Engineer: The target is an acylphosphatase from unclassified Bdellovibrionales: MKTTQYLLVYGRVQGVGFRYFTRNSAIHLGVTGWVRNLHDGRVELVAHGLPEILIKFKELLRRGPASAKVSSIEVQVVVTEQSMKEFEIREDGEALCLKK

The starting nanobody, numbered sequentially, is: QVQLVESGGGLVQAGGSLRLSCGASGTSISPYSMGWYRQASGKQRELVASIASDGLMYYADSVKGRFTISRDNAKNTVYLQMNSLKPEDTAVYYCKAERRRGGQTTDYWGQGTQVTVSS

The two are predicted to dock like this:
């Protein structure tokens, strides 16, 4: 069944079209959730979809748009009660502090 | 000034349930990610579950399906419902409040509450 993942993307990933690339990739694959820039230079996102689709989605993110250089992606399986029907770009912010 | 106080620990038989509470004073928990950690004797403290300010939740594999974290911002309290308890859940359970602000991480810890699960 579908799962929800929380991702932190490291590298040269801001100011390079990464959030728009992420949203477009999500729409193409049918992934729902959101993406935003963090004030510390990372990109933070939540992705909801079938596990096999999320694997493809993360591979696209690792490549990124031409201007980006993704150095690593942290992934956590998470739970939410919120229904996510689309994939949106959110305002910049501070990390949610979910990691162990 | 900020205090987190855990309650609800105790002795329970395997298969039983406990509900932990963490009450906060001196700040609102609304902007914080709240978490429950546990430390068994002789082991490192580990994250059990967390709930972000927007309600996104994380569970360690060892507790998925048995434990449920929740928050009640109006009561300034976070909870851990622990069902189907096992002896390996025996530990001191700590509440943590954490947020990132202006590039800095701020955290507060409670004093802990003992949970003992007998076989």
């Amino acid at each position: 069944m579908k799962t929800t993942q929380y991702l932190l993307v490291y590298g040269r990933v801001q100011g390079v079209g990464f959030r728009y690339f992420t949203r477009n990739s999500a729409i193409h694959l049918g992934v729902t959730g959101w993406v935003r820039n963090l004030h510390d230079g990372r990109v933070e996102l939540v992705a909801h979809g079938l596990p096999e689709i999320l694997i493809k989605f993360k591979e696209l993110l690792r490549r990124g748009p031409a201007s980006a250089k993704v150095s690593s992606i942290e992934v956590q399986v998470v739970v939410t009660e919120q229904s996510m029907k689309e994939f949106e770009i959110r305002e910049d912010g501070e990390a949610l502090c979910l990691k162990k | 000034q900020v205090q987190l106080v855990e309650s609800g620990g105790g002795l329970v038989q395997a298969g039983g349930s406990l509900r932990l509470s963490c009450g906060a004073s001196g700040t609102s928990i609304s902007p914080y990610s709240m978490g429950w950690y546990r430390q068994a004797s002789g082991k490192q403290r580990e994250l059990v579950a967390s709930i972000a300010s927007d309600g996104l939740m994380y569970y360690a594999d060892s507790v998925k399906g048995r434990f449920t974290i929740s928050r009640d911002n109006a009561k300034n309290t976070v909870y851990l419902q622990m069902n189907s308890l096992k002896p390996e859940d025996t530990a001191v359970y700590y509440c943590k409040a954490e947020r990132r602000r202006g590039g800095q991480t701020t955290d507060y810890w409670g004093q802990g509450t003992q949970v003992t699960v007998s076989s």

Analyst: Every structure and binding effect here is computed rather than measured.

Engineer: The first candidate has glutamine in place of Arg100 in the nanobody's CDR3. The arginine forms a salt bridge with target Glu94 and sits near target Arg42. What happens?

Analyst: The replacement is predicted to be helpful, and this becomes the working design. Gln100 hydrogen-bonds to Arg42 and rests against target Cys97. Relieving the repulsion between arginines probably outweighs losing the salt bridge.

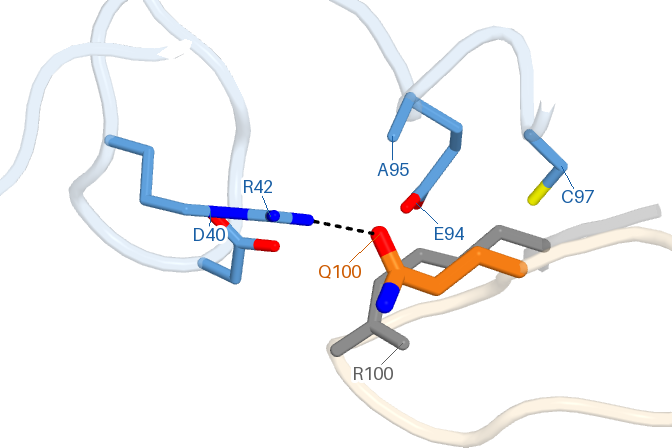
Glutamine in place of Arg100 near target Arg42, Glu94 and Cys97, with the old side chain gray, the new one orange and the target blue. Here and below, any dashes link polar atoms that lie close in one sampled model; a bond that most other predictions lack is treated as absent in the text.

Engineer: What about phenylalanine in place of both Tyr58 in CDR2 and Gly103 in CDR3? The tyrosine lies against target Gln76, while the glycine grazes target Asp40 and Glu94.

Analyst: The calculation favors the pair, and both are kept. Phe58 meets target Leu98, Phe103 covers Asp40, and the binder's Gln100 gains a hydrogen bond to Asp40. Either ring might help by burying more surface.

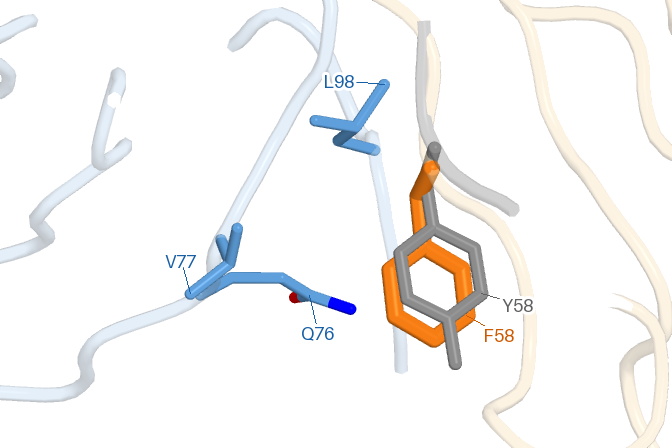
Phenylalanine in place of Tyr58, with target Gln76, Val77 and Leu98.

Engineer: Next come serine in place of Ala52 in CDR2 and threonine in place of Asp107 in CDR3. The alanine contacts target Leu96, and the aspartate brushes target Lys100.

Analyst: They are predicted to be harmless but bring no gain, so neither stays. Ser52 touches target Leu96 and Leu98, while Thr107 has no lasting contact. Serine is probably small enough to fit.

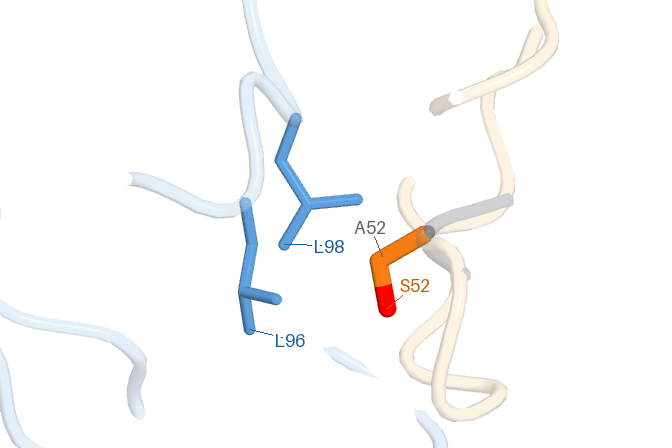
Serine in place of Ala52, with target Leu96 and Leu98.

Engineer: And tyrosine in place of Gly55, a CDR2 residue that only skims target Val79?

Analyst: The calculation is indifferent, and glycine stays. The ring also only skims Val79, so its bulk seems to go unused.

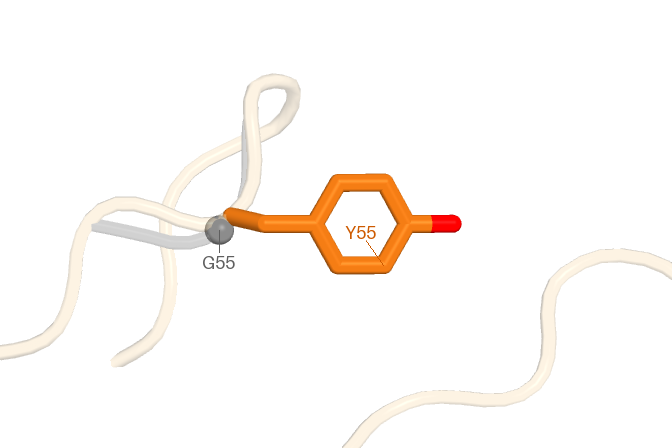
Tyrosine in place of Gly55, with no target residue close enough to draw.

Engineer: The neighboring Leu56 nestles among target Tyr6, Val78, Thr80 and Leu98. How does isoleucine in place of it fare?

Analyst: It is predicted to be harmless, with no reason to adopt it. Ile56 loses Tyr6 and Thr80 but retains Val78 and Leu98, which may be the hydrophobic contacts that matter.

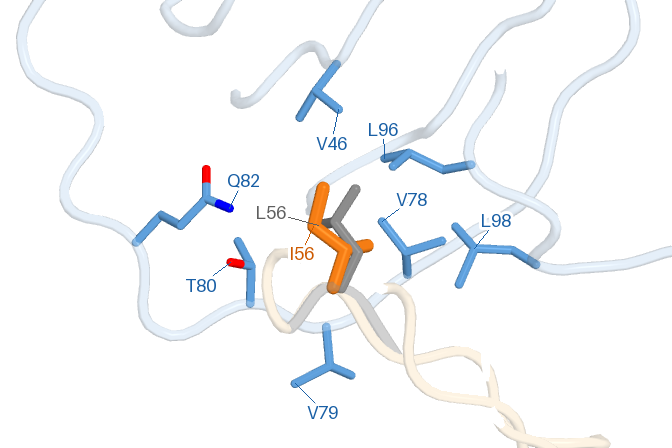
Isoleucine in place of Leu56, with target Val78, Thr80 and Leu98 among its surroundings.

Engineer: Consider isoleucine in place of Ser33 in CDR1, with tyrosine in place of Phe58. The serine touches target Cys97 and hydrogen-bonds to its backbone, and the phenylalanine rests on target Leu98.

Analyst: This candidate is strongly disfavored by the calculation. Ile33 contacts target Leu96 and Cys97, but its side chain cannot hydrogen-bond, and Tyr58 returns to target Gln76. Either loss could contribute.

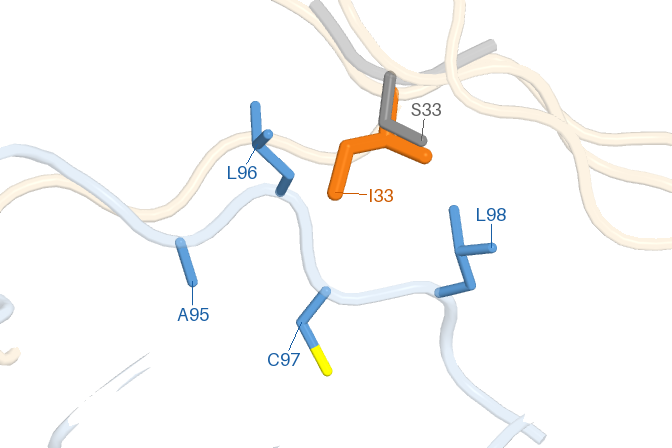
Isoleucine in place of Ser33, with target Ala95 through Leu98.

Engineer: What of tyrosine in place of Met57 in CDR2, plus glutamate in place of Lys96 in CDR3? The methionine lies against target Val79, their backbones hydrogen-bonded. The lysine touches target Lys100 despite their like charges.

Analyst: The combination is predicted to be very harmful, and no reliable binding arrangement emerges. Glutamate looks complementary to Lys100, but the rigid tyrosine might disturb the backbone pairing, or the lysine's contact might matter. The two effects can't be separated.

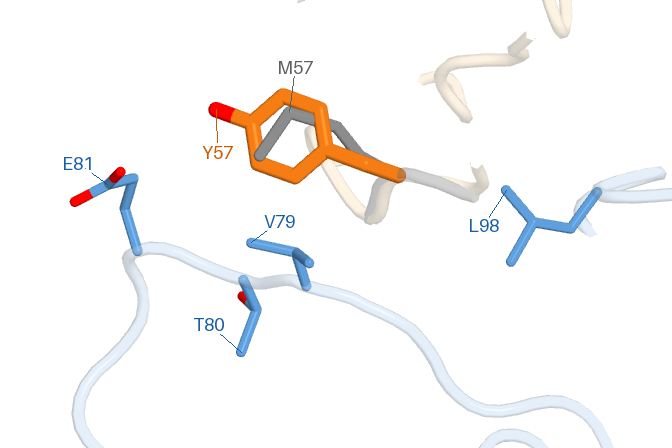
Tyrosine in place of Met57, overlaid on the working design's pose, with target Val79, Thr80, Glu81 and Leu98.

Engineer: Suppose CDR2 has phenylalanine in place of Ser50 and asparagine in place of Leu56. The serine hydrogen-bonds to the backbone of target Leu98, and the leucine fills the patch around target Val78 and Leu98.

Analyst: The calculation disfavors that heavily and cannot place the binder with confidence. A large ring may crowd the target's backbone, and a polar amide probably suits the greasy patch poorly.

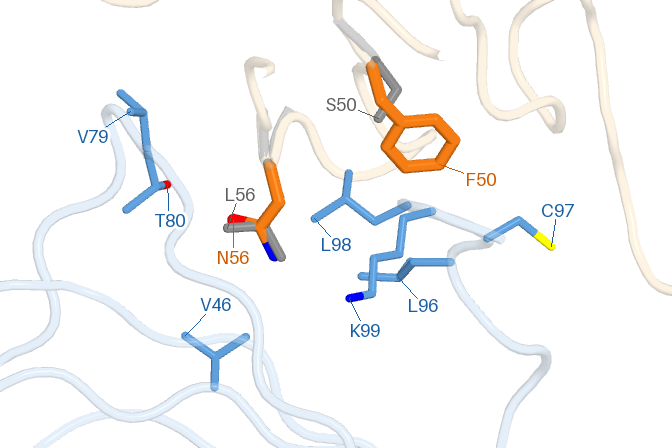
Phenylalanine in place of Ser50 and asparagine in place of Leu56, overlaid on the working design's pose, near target Val79 and Leu98.

Engineer: How about threonine in place of Phe58, with leucine in place of Gln100? The ring touches target Leu98, and the glutamine hydrogen-bonds to target Asp40 and Arg42.

Analyst: Together they are predicted to be severely harmful, leaving the binder's position uncertain. Threonine offers less packing surface, and leucine cannot hydrogen-bond to those charged residues. Either may be responsible.

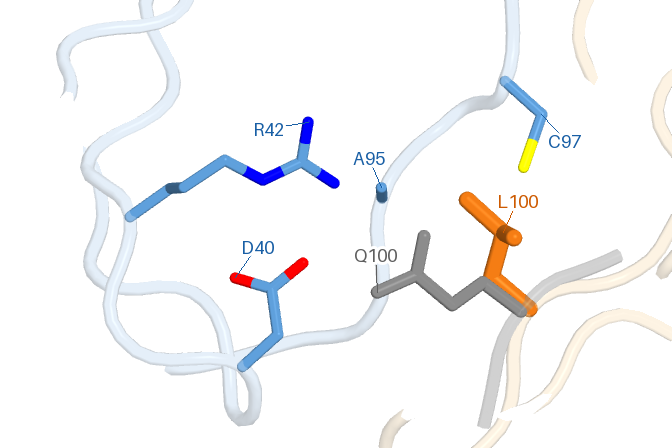
Leucine in place of Gln100, overlaid on the working design's pose, with target Asp40, Arg42, Ala95 and Cys97.

Engineer: Another candidate has leucine in place of Ala52 and tyrosine in place of Phe58. The old residues contact target Leu96 and Leu98, respectively.

Analyst: It is disfavored by a wide margin. Leu52 reaches target Leu96 and Cys97, but Tyr58 makes only glancing contacts, and the binder's Leu56 loses target Leu98. Extra bulk at 52 may shift the target's tail, though the tyrosine could share the blame.

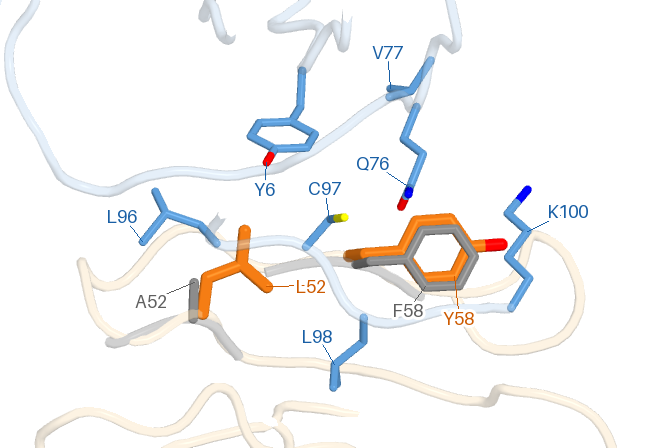
Leucine in place of Ala52 and tyrosine in place of Phe58, near target Gln76, Leu96, Cys97 and Leu98.

Engineer: Asp54 in CDR2 also leans on target Leu96. What does asparagine in place of it do?

Analyst: The prediction is that it's harmless, and the working design stands. Asn54 keeps that contact, suggesting the negative charge is dispensable.

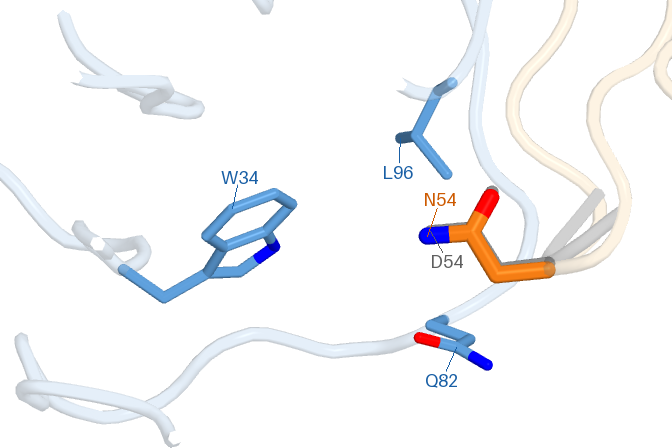
Asparagine in place of Asp54, with target Trp34, Gln82 and Leu96.

Engineer: And leucine in place of Gly102 in CDR3, whose backbone hydrogen-bonds to target Glu94?

Analyst: That is predicted to be harmful. Leu102 touches target His39, but the bond to Glu94 disappears. Glycine may allow a loop shape that leucine resists.

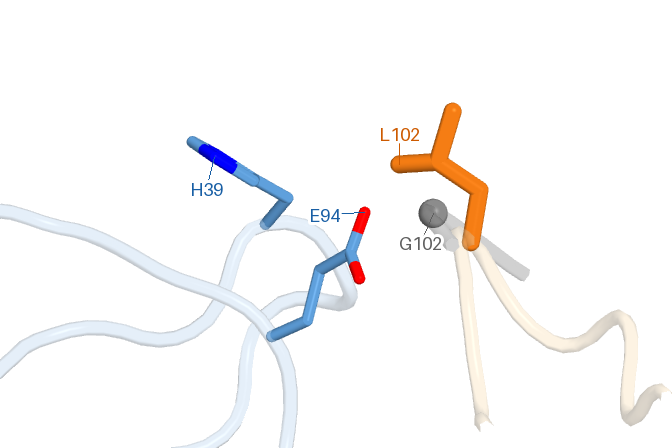
Leucine in place of Gly102, with target His39 and Glu94.

Engineer: Beside it, Phe103 covers target Asp40. What happens with proline in place of it?

Analyst: The calculation disfavors it. Pro103 makes no consistent contact, so the cost may come from lost packing or a more constrained loop.

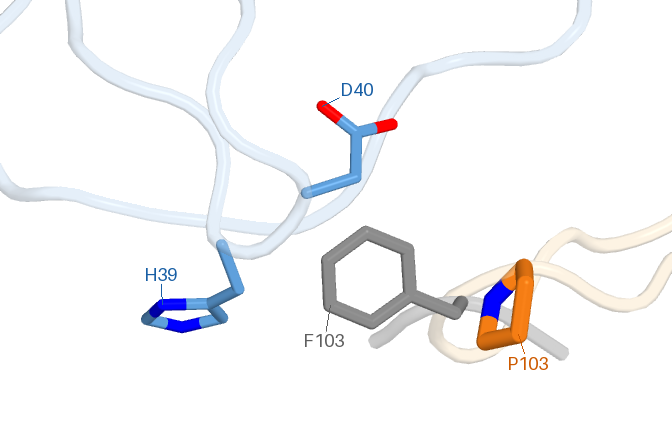
Proline in place of Phe103, with target His39 and Asp40.

Engineer: What about serine in place of Ala52 by itself, where the alanine meets target Leu96?

Analyst: It is predicted to be harmless, and isn't carried forward. Ser52 still meets Leu96. The binder's Asp54 gains a salt bridge with target Arg90 and its Leu56 packs more widely, but the contacts don't explain why no benefit follows.

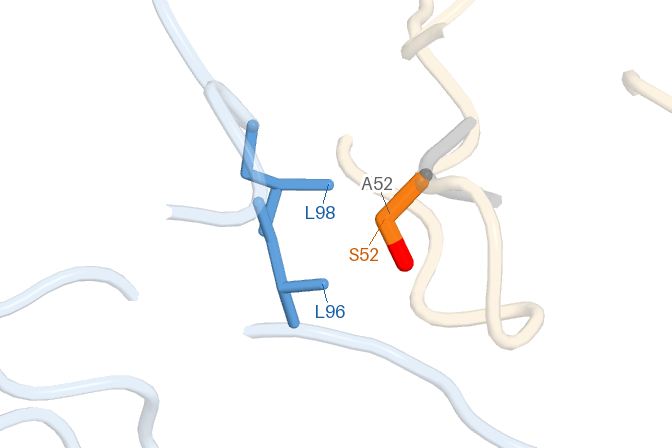
Serine alone in place of Ala52, with target Leu96 and Leu98.

Engineer: And alanine in place of Ser50, which hydrogen-bonds to target Leu98's backbone?

Analyst: The calculation neither favors nor disfavors it, so serine remains. Ala50 loses the bond and hardly reaches Leu98. Small size may count for more here than the hydroxyl.

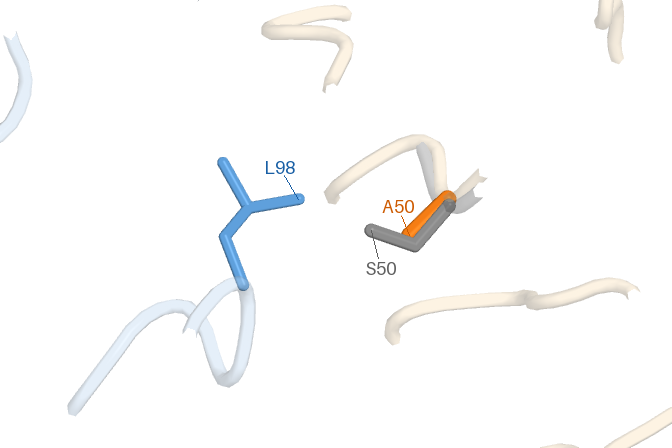
Alanine in place of Ser50, with target Leu98.

Engineer: Gln100 hydrogen-bonds to target Asp40 and Arg42. How does arginine in place of it behave in the current design?

Analyst: The reversal is predicted to be harmful. Both bonds vanish, and a positive charge again sits near Arg42, supporting the idea that this spot suits a neutral, polar side chain.

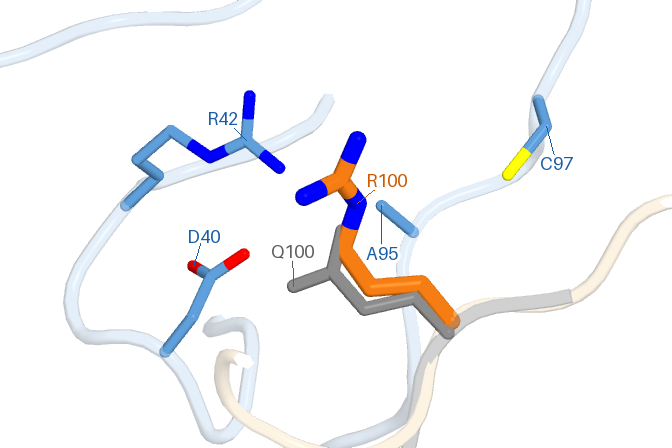
Arginine in place of Gln100, with target Asp40, Arg42, Ala95 and Cys97.

Engineer: What about isoleucine in place of Glu98 in CDR3, which lies against target Cys97?

Analyst: It is favored by the calculation and joins the working design. Ile98 contacts both Cys97 and target Lys100. The binder's framework Tyr37 gains a hydrogen bond to that lysine's backbone, and its Ser33 switches from the backbone of Cys97 to that of target Leu96. A nonpolar side chain is probably easier to bury against cysteine than a charged one.

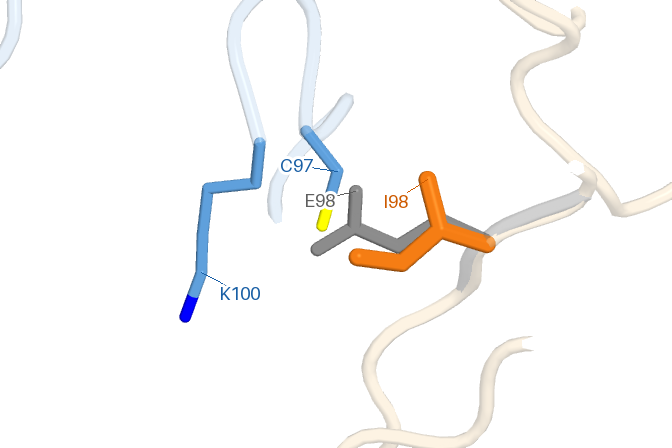
Isoleucine in place of Glu98, with target Cys97 and Lys100.

Engineer: Which design is best overall?

Analyst: That last one, carrying Phe58, Ile98, Gln100 and Phe103. It is predicted to bind far better than the start, with a confidently modelled interface: QVQLVESGGGLVQAGGSLRLSCGASGTSISPYSMGWYRQASGKQRELVASIASDGLMFYADSVKGRFTISRDNAKNTVYLQMNSLKPEDTAVYYCKAIRQRGFQTTDYWGQGTQVTVSS

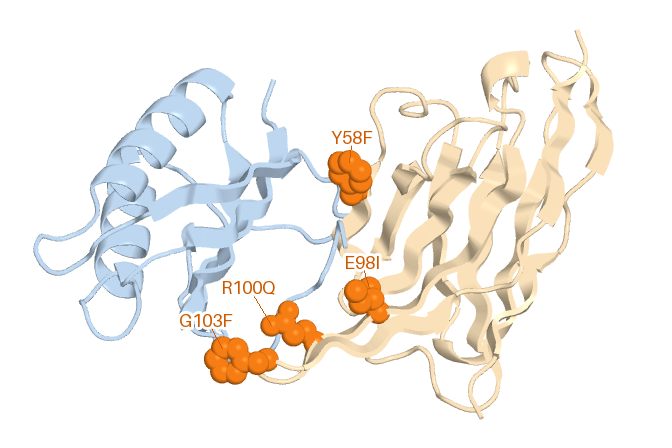
The final complex, with the target pale blue, the binder pale orange and the changed side chains as orange spheres.

Engineer: So what does this target want from a binder?

Analyst: The predictions favor gripping its tail, Leu96 through Lys100, with nonpolar packing and hydrogen bonds to the backbone. On the binder, that means Ile98 against target Cys97, phenylalanine at 58 and leucine or isoleucine at 56 against target Leu98, and small residues at 33, 50 and 52. Binder Met57 pairs with target Val79 alongside. Near target Asp40, Arg42 and Glu94, the calculation favors neutral, polar Gln100, flexible Gly102 and the Phe103 ring.

It argues against arginine at binder position 100, leucine at 102 and proline at 103. Bulk at 33, 50 or 52, a polar residue at 56, tyrosine at 57, glutamate at 96, leucine at 100 and giving up Phe58 also look risky, though those warnings rest on paired replacements.